Designing a minibinder against a flavodoxin-like protein

The target was a flavodoxin-like domain-containing protein from Bacteroidales.

Target sequence: MNILFQPIFAPNQMKIKCLMKATVLYYSRRGKTAGYAREIAMYLWSKGLDVSLSFLTDYDPEKLSGTDFLFTGCWTCGWFVIGQHPHRRWKEFSRKLSGVIPADRTLLFTTYKFRTGSLFGQMKKTLHIPRSVRVPCLSSKTGFLTKENKELLDQFIHS

Starting binder sequence: ELKISLMIIDPGESRNHNVTVKSKKKARRVRRILRKLARAEAKPDSEKNRKRKRRLVRRLLRVLGLFSKAQRERIVEGLEKGDTWLLVRMN

Predicted complex (target, then binder):
């Protein structure tokens, strides 16, 4: 039975701590990317954030304005080791989110079989994020969070 | 007062519920349920232990005033099958 009890730090240890909201939006039909998105959401929640996890195509873009952090991703499409790109449905729906969350509060993620190639660059382009703005990118072959993924997430939510 | 957060994760979405329990008596009951549920999670898997966890989850959700009876049964079923996650945090 999947029941987790998560400790939080005591509120009186943080003089300026604000409860922040993270929205995790993913496109996936089968397992791996959905599992990765769930892993990200559970990790963020364990850090004390208020977290919303939703399938991208079911999400009402009007709800995003109340969010501090945007996390979005899909699996890596492509032909074997070439032509890596985000799924067409991810591109279609993520365009509706462009400009709502600042680029420095946006994180991109994917799962992949061989490599990610130009996937993240194309995701940035779809979201109209300037090339000069660096965006954290998480990737996983297995759909589980690595130690490196967790470190990047920690740095991102505390920046 | 006792502030409690739940996140329920299903295959396509999550749902967050923040509940403030103002009654001292009700807060003691909720804490007792959570202690019992934590103890049950620490025990080896058995049909008896699964039955106990199901009862405790139903009771927790009911005492917190969350969901209909039918919705609570669907949550418990999903938790049992492994399709659903329940995360609980005291704030």
């Amino acid at each position: 039975m999947n029941i987790l009890f998560q400790p939080i730090f005591a509120p009186n240890q943080m003089k300026i701590k604000c409860l922040m909201k993270a929205t995790v939006l993913y496109y996936s039909r089968r397992g791996k990317t959905a599992g990765y998105a769930r892993e990200i959401a559970m990790y963020l929640w364990s850090k004390g954030l208020d977290v919303s996890l939703s399938f991208l195509t079911d999400y009402d873009p009007e709800k995003l304005s109340g969010t501090d952090f945007l996390f979005t991703g899909c699996w890596t499409c492509g032909w074997f080791v070439i032509g890596q790109h985000p799924h067409r449905r991810w591109k279609e729906f993520s365009r509706k989110l462009s400009g709502v969350i600042p680029a420095d509060r946006t994180l991109l993620f994917t799962t992949y079989k061989f490599r990610t190639g130009s996937l993240f660059g194309q995701m940035k382009k779809t979201l109209h994020i300037p090339r000069s703005v660096r965006v954290p990118c998480l990737s996983s072959k297995t759909g589980f969070l690595t130690k490196e993924n967790k470190e990047l997430l920690d740095q991102f939510i505390h920046s | 007062e006792l502030k409690i957060s739940l996140m329920i994760i299903d295959p396509g979405e999550s749902r967050n519920h923040n509940v403030t329990v103002k009654s001292k008596k009700k807060a003691r009951r909720v804490r007792r349920i959570l202690r019992k549920l934590a103890r049950a999670e620490a025990k080896p898997d058995s049909e008896k232990n699964r039955k106990r966890k199901r009862r405790l989850v139903r009771r927790l959700l009911r005492v917190l005033g969350l969901f209909s009876k039918a919705q609570r049964e669907r949550i418990v079923e999903g938790l049992e099958k492994g399709d659903t996650w329940l995360l609980v945090r005291m704030n």

All structures and outcomes here came from computation, and none was measured in an experiment.

The first trial put phenylalanine in place of Leu87 and glutamine in place of Arg89, both in the binder's third strand. Leu87 had rested against the target's Leu4, Met42 and Trp45, while Arg89 had lain along target Trp45 and Gly48, hydrogen-bonding to the Trp45 backbone. The pair was predicted to be very harmful, and the starting design remained the parent, the best design so far. The variant could not be placed reliably on the target, and either mutation could have been responsible.

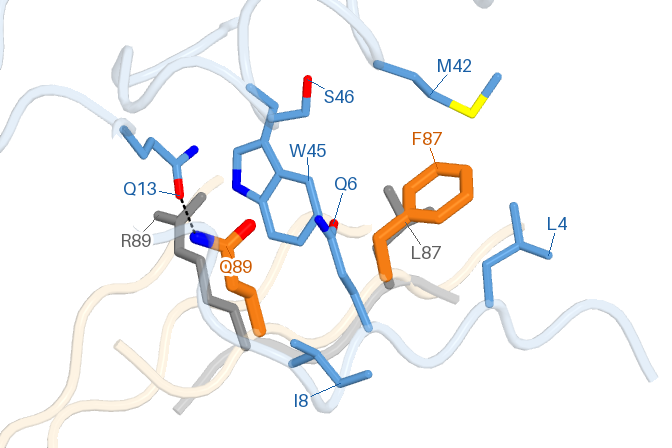
Binder Phe87 and Gln89 near target Leu4, Met42 and Trp45, with old side chains gray, new ones orange and target residues blue. Here and below, any dashes link polar atoms that lie close in one sampled model; the description keeps to bonds found in a majority of the models.

The second trial put tyrosine alone in place of Leu87, beside those same three hydrophobic target residues. It was predicted to be harmful and was dropped. No dependable binding arrangement emerged, perhaps because a rigid ring with a polar tip fits poorly where leucine sat.

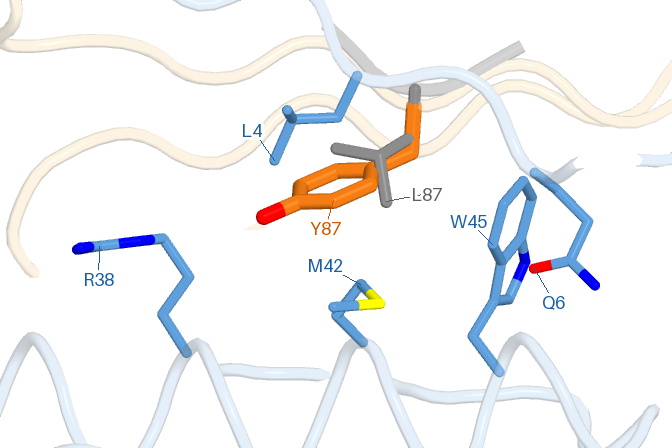
Tyrosine in place of binder Leu87, near target Leu4, Met42 and Trp45.

Next door came isoleucine in place of Val88, which had touched the target's Phe5 and paired through its backbone with target Leu4 and Gln6. This was predicted to be harmless but no improvement, so valine stayed. Isoleucine kept those contacts, and binder Leu86 gained one with target Ile3. Both side chains are beta-branched and suit a strand, which may explain the tolerance.

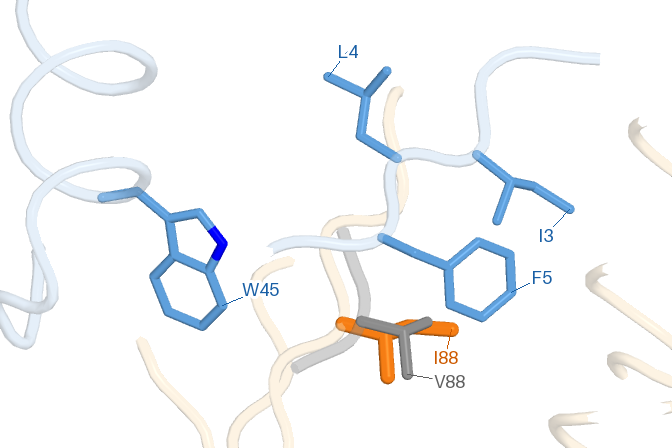
Isoleucine in place of binder Val88, near target Ile3, Leu4 and Phe5.

The fourth trial combined lysine in place of Arg54, in the binder's second helix, with proline in place of Thr84, in a loop. Arg54 had only grazed the target's Met1, and the Thr84 backbone had hydrogen-bonded to target Asn2. The prediction was that this was harmful, and the parent stood. The variant's position was uncertain. Proline restricts the backbone and lacks an amide hydrogen, making it a plausible cause, though it was not tested alone.

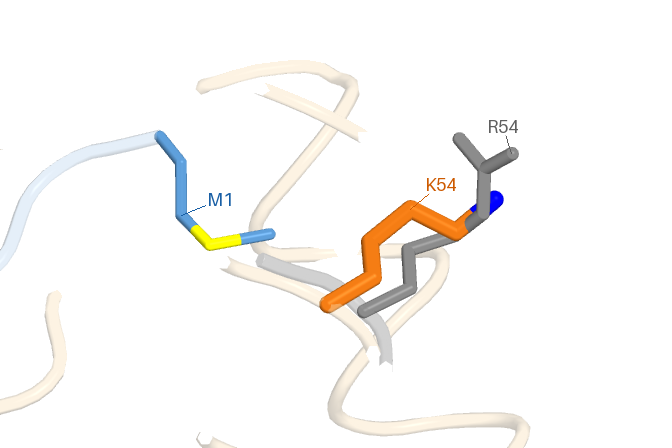
Lysine in place of binder Arg54, near target Met1.

Then came alanine in place of Leu79, in the third helix, with isoleucine in place of Thr84. Leu79 had leaned on the target's Met1, near the threonine's backbone bond to target Asn2. Together they were predicted to be helpful, and the variant became the parent. Ala79 traded the Met1 contact for a backbone hydrogen bond with Asn2, and Ile84 kept the loop's bond. A smaller side chain may have let the backbones approach, but the credit belongs to the pair.

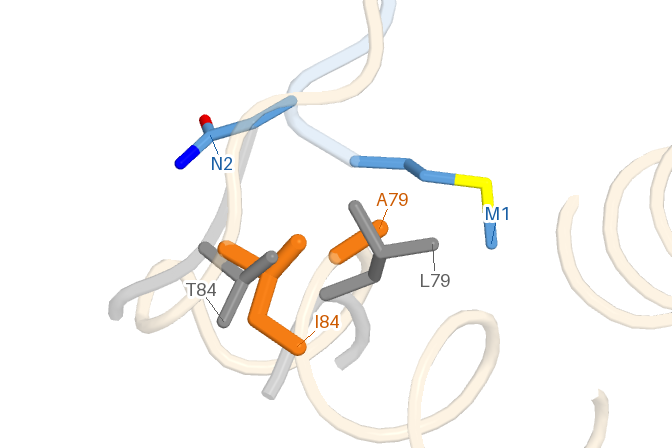
Binder Ala79 and Ile84 near target Met1 and Asn2.

The sixth trial placed methionine at Glu13, aspartate at Ser14 and glutamate at Lys53. In the binder's second strand, Glu13 had brushed the target's Leu53 and Ser54, and Ser14 had both touched target Leu53 and hydrogen-bonded to its backbone. Binder Lys53 had contacted target Met1. The set was predicted to be very harmful and was discarded. No convincing complex formed in the model. Aspartate may have disturbed the strand pairing, since it cannot donate a hydrogen bond as serine's hydroxyl does.

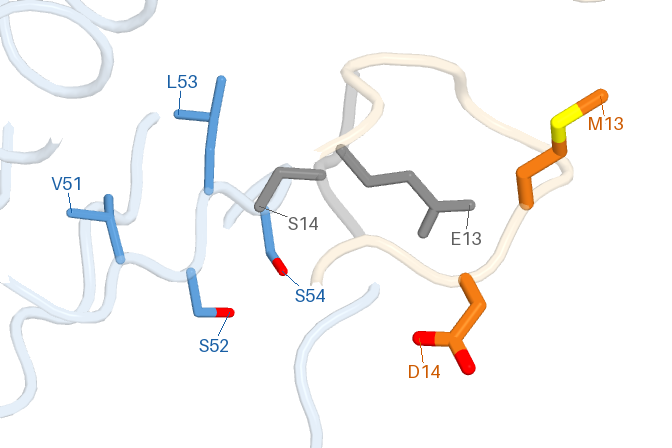
Binder Met13 and Asp14 near target Leu53 and Ser54, overlaid on the parent's pose.

The seventh trial used valine in place of Met7, in the first strand, and glutamine in place of Arg89. Met7 had touched the target's Trp45 and Val51. In this parent, Arg89 lay against target Gln6, Trp45 and Gly48 and bonded to the backbone of target Trp45 and Leu49. The predicted effect was very harmful, so neither was kept. The binder had no well-defined placement, possibly because both shorter side chains fell short of their partners.

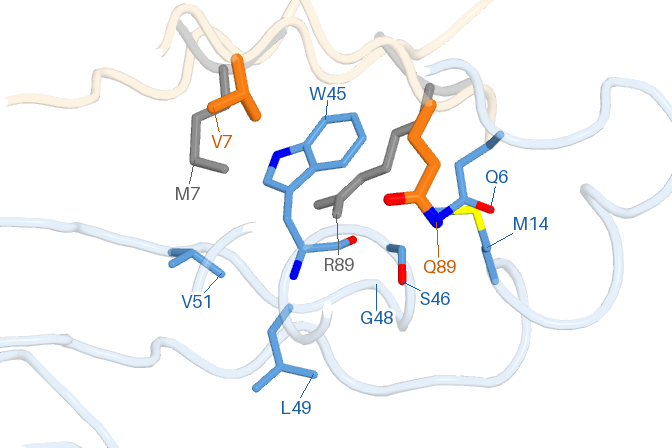
Binder Val7 and Gln89 near target Trp45, Leu49 and Val51, overlaid on the parent's pose.

The eighth trial brought tryptophan in place of Ala79, methionine in place of Ile84 and lysine in place of Leu87. The first two had made backbone bonds to the target's Asn2, and Leu87 had met target Leu4, Met42 and Trp45. This combination was predicted to be very harmful and was set aside. With no reliable complex to inspect, a charge in the hydrophobic patch and added bulk at position 79 were both possible causes.

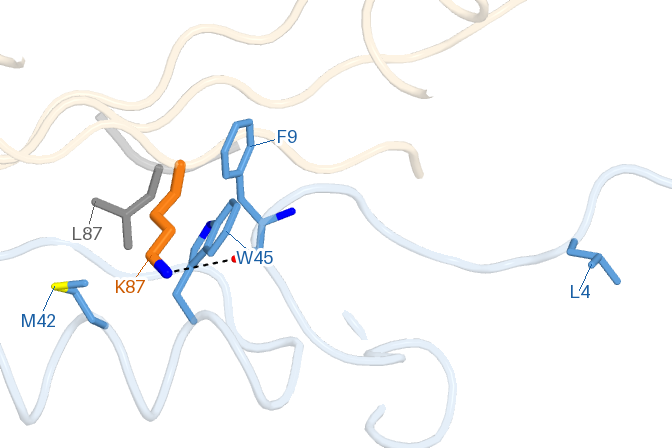
Lysine in place of binder Leu87, near target Leu4, Met42 and Trp45.

Isoleucine in place of Val88 returned on the current parent, where valine still touched the target's Phe5 and paired with target Leu4 and Gln6. Again it was predicted to be harmless, without gain, and was not adopted. The Phe5 contact and Gln6 bond survived, although the Leu4 bond dropped out. The extra carbon apparently offered little.

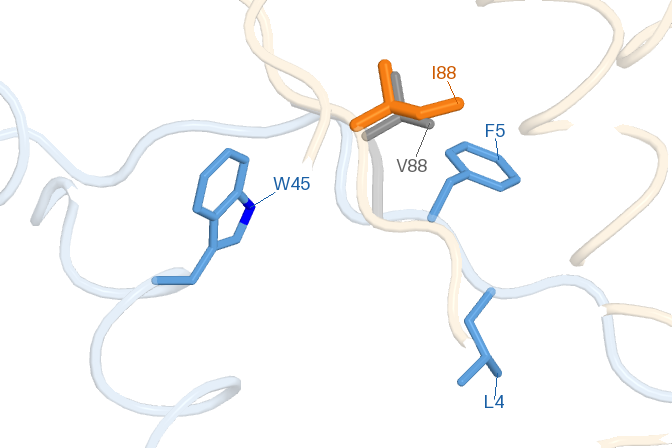
Isoleucine in place of binder Val88, near target Leu4 and Phe5.

The tenth trial put isoleucine in place of Met7, tyrosine in place of Leu87 and serine in place of Arg89. All three original residues had touched the target's Trp45. The mutations were predicted to be very harmful, leaving the parent unchanged. The variant found no secure position. Tyrosine had already hurt alone, and remodelling the other contacts around the tryptophan may have added to the damage.

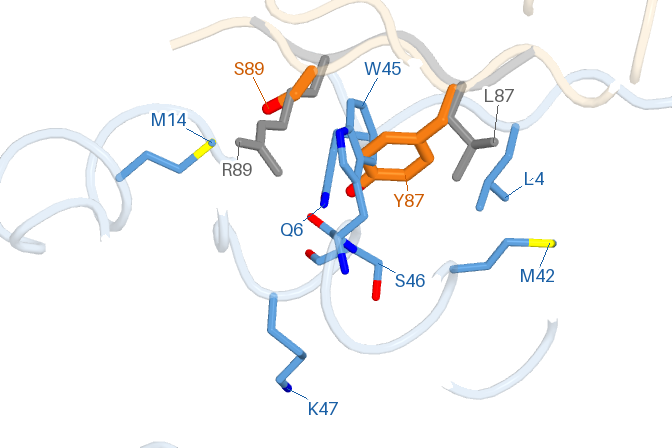
Binder Tyr87 and Ser89 near target Met42 and Trp45, overlaid on the parent's pose.

Next were arginine in place of Gly82, glutamate in place of Leu87 and phenylalanine in place of Val88. The loop glycine had bonded through its backbone to the target's Asn2, Leu87 had covered the hydrophobic patch, and Val88 had met target Phe5. These too were predicted to be very harmful and were rejected. The binding geometry was unresolved. Burying a carboxylate would be costly, though losing glycine's flexibility or crowding the strand could also have mattered.

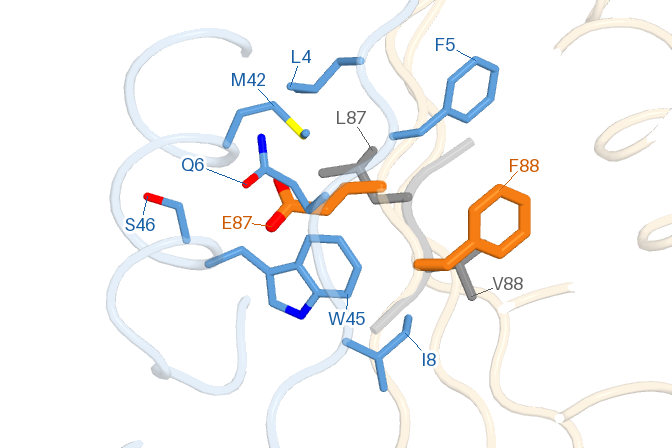
Binder Glu87 and Phe88 near target Leu4, Phe5, Met42 and Trp45.

The twelfth trial introduced valine in place of Glu13, which had made only glancing contact with the target's Leu53 and Ser54. It was predicted to be helpful and gave the new parent. Val13 settled against target Phe55. Binder Asn16 gained a hydrogen bond to target Asp50, while binder Gly12 lost its backbone bond with Phe55. A nonpolar, strand-favoring residue probably suited this aromatic neighbor better than a charged one.

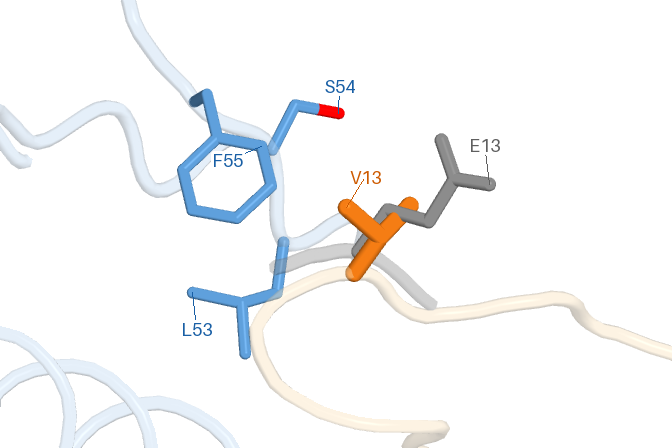
Valine in place of binder Glu13, near target Leu53, Ser54 and Phe55.

Leucine in place of Met7 came next, with tyrosine in place of Asn16. Met7 had reached the target's Trp45 and Val51, and Asn16 had hydrogen-bonded to target Asp50 and the Val51 backbone. The pair was predicted to be very harmful and went no further. No trustworthy placement resulted. Tyrosine probably could not reproduce the small amide's bonds, and branched leucine may have fitted less well than flexible methionine.

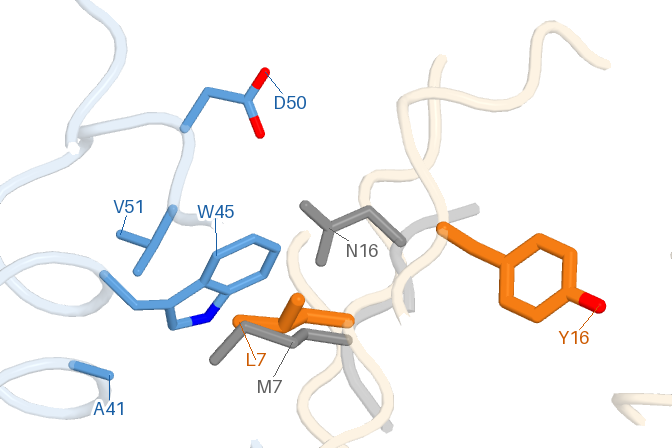
Binder Leu7 and Tyr16 near target Trp45, Asp50 and Val51.

The fourteenth trial placed glutamate at Ala79 and histidine at Leu86. In this parent, Ala79 only skimmed the target's Asn2, and Leu86 had no consistent target contact. The result was predicted to be very harmful, and the parent was retained. The complex was poorly defined, and the parent's contacts do not explain why. The polar replacements may have unsettled the binder's own fold.

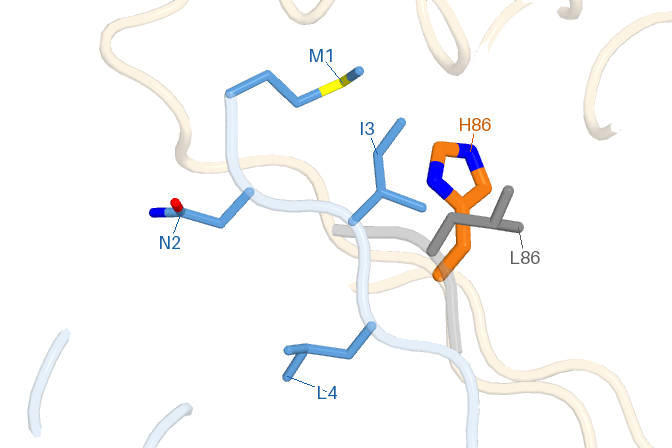
Histidine in place of binder Leu86, near target Asn2, Ile3 and Leu4.

Then tyrosine went in place of Trp85, a third-strand residue resting on the target's Arg38 and Met42. This was predicted to be harmless, with no clear benefit, and tryptophan stayed. Tyrosine preserved both contacts, touched target Asn2 and hydrogen-bonded to Arg38. Either aromatic ring seemed able to cover this surface.

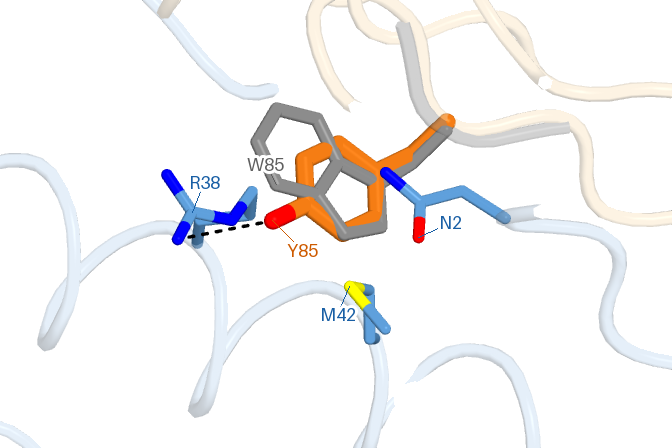
Tyrosine in place of binder Trp85, near target Asn2, Arg38 and Met42.

The sixteenth trial paired leucine in place of Glu41, in the first helix, with aspartate in place of Arg89. Glu41 had touched the target's Phe5, and Arg89 had bonded to the backbone of target Trp45 and Leu49. Predicted to be very harmful, the pair was abandoned. The variant had no settled position. Short, negative aspartate cannot donate hydrogen bonds to backbone carbonyls as arginine can, which offers one explanation.

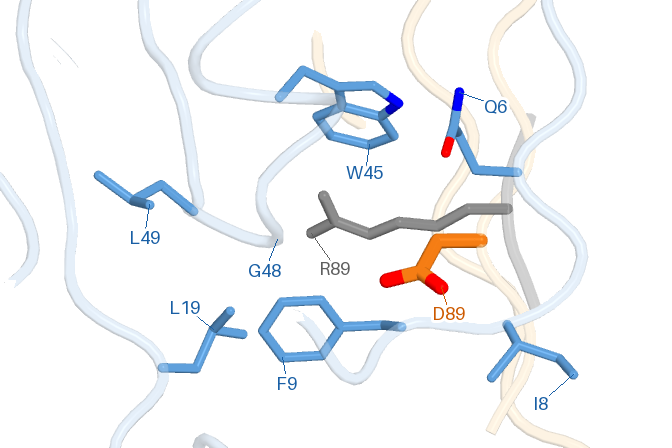
Aspartate in place of binder Arg89, near target Trp45, Gly48 and Leu49, overlaid on the parent's pose.

The seventeenth trial put methionine in place of Ala79, valine in place of Leu87 and tryptophan in place of Met90. Ala79 and Met90 had lightly touched the target's Asn2 and Phe9, respectively, while Leu87 sat against target Met42 and Trp45. The three were predicted to be very harmful and were not carried forward. Their placement remained doubtful. Valine may have underfilled leucine's space, or the two larger residues may have caused crowding.

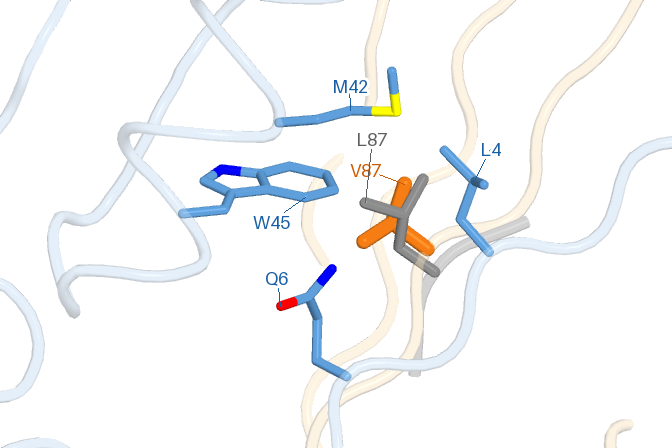
Valine in place of binder Leu87, near target Leu4, Met42 and Trp45.

The eighteenth trial combined asparagine in place of Pro11, glutamine in place of Glu41 and tyrosine in place of Trp85. Pro11, in a loop, had grazed the target's Phe55, Glu41 had touched target Phe5, and Trp85 had covered target Arg38 and Met42. This set was predicted to be very helpful and became the parent. Gln41 lay against target Ile3 and hydrogen-bonded to the backbone of target Met1 and Ile3. Tyr85 repeated its earlier contacts, and Asn11 remained peripheral. Because tyrosine alone had changed little, the gain probably needed at least one of the other mutations. Glutamine's ability to both donate and accept hydrogen bonds makes it a plausible contributor, though it was never isolated.

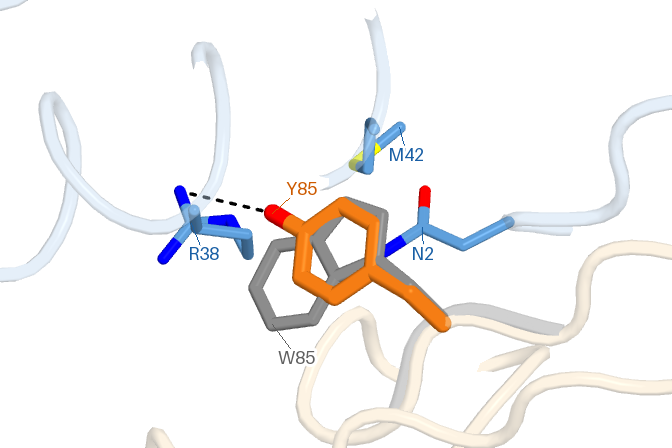
Tyrosine in place of binder Trp85, beside target Asn2, Arg38 and Met42.

That variant was the best overall, predicted to be far better than the start and to have a well-defined interface. It carried Asn11, Val13, Gln41, Ala79, Ile84 and Tyr85.

Final binder sequence: ELKISLMIIDNGVSRNHNVTVKSKKKARRVRRILRKLARAQAKPDSEKNRKRKRRLVRRLLRVLGLFSKAQRERIVEGAEKGDIYLLVRMN

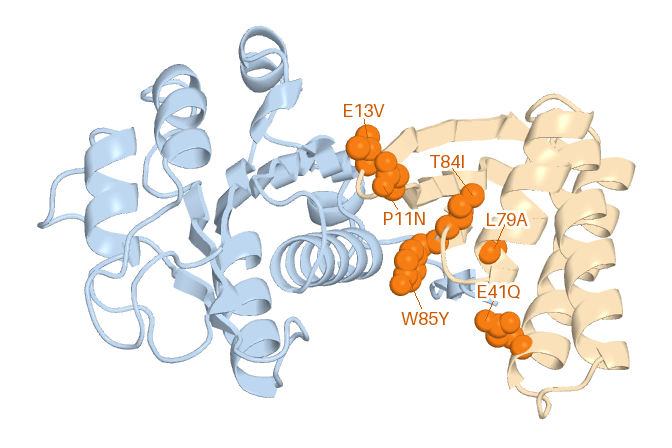
The whole final complex, with the target pale blue, the binder pale orange and side chains that differ from the start as orange spheres.

For this target, the predictions favor backbone pairing at two places: binder Leu86 and Val88 along target Asn2, Leu4 and Gln6, and binder Ser14 against target Leu53, supported by Asn16 bonding to target Asp50 and Val51. Between them, the target's Met42 and Trp45 are best met by binder Leu87, flanked by the nonpolar Met7 and Ile9 and by Arg89, which reaches the target backbone. The predictions also favor valine at binder position 13 against target Phe55, and accept either tyrosine or tryptophan at 85 and valine or isoleucine at 88. Near the target's first residues, they favor a small side chain at binder position 79 and glutamine at 41, although both arrived with other mutations.

The clearest thing to avoid is tyrosine at binder position 87, which was predicted to be harmful by itself. Every other variant that replaced Leu87 also fared worse, as did all that replaced Met7, Ser14, Asn16 or Arg89, enlarged Ala79 or put proline at 84. Those mutations came in combinations, so the predictions advise caution with each without assigning individual blame.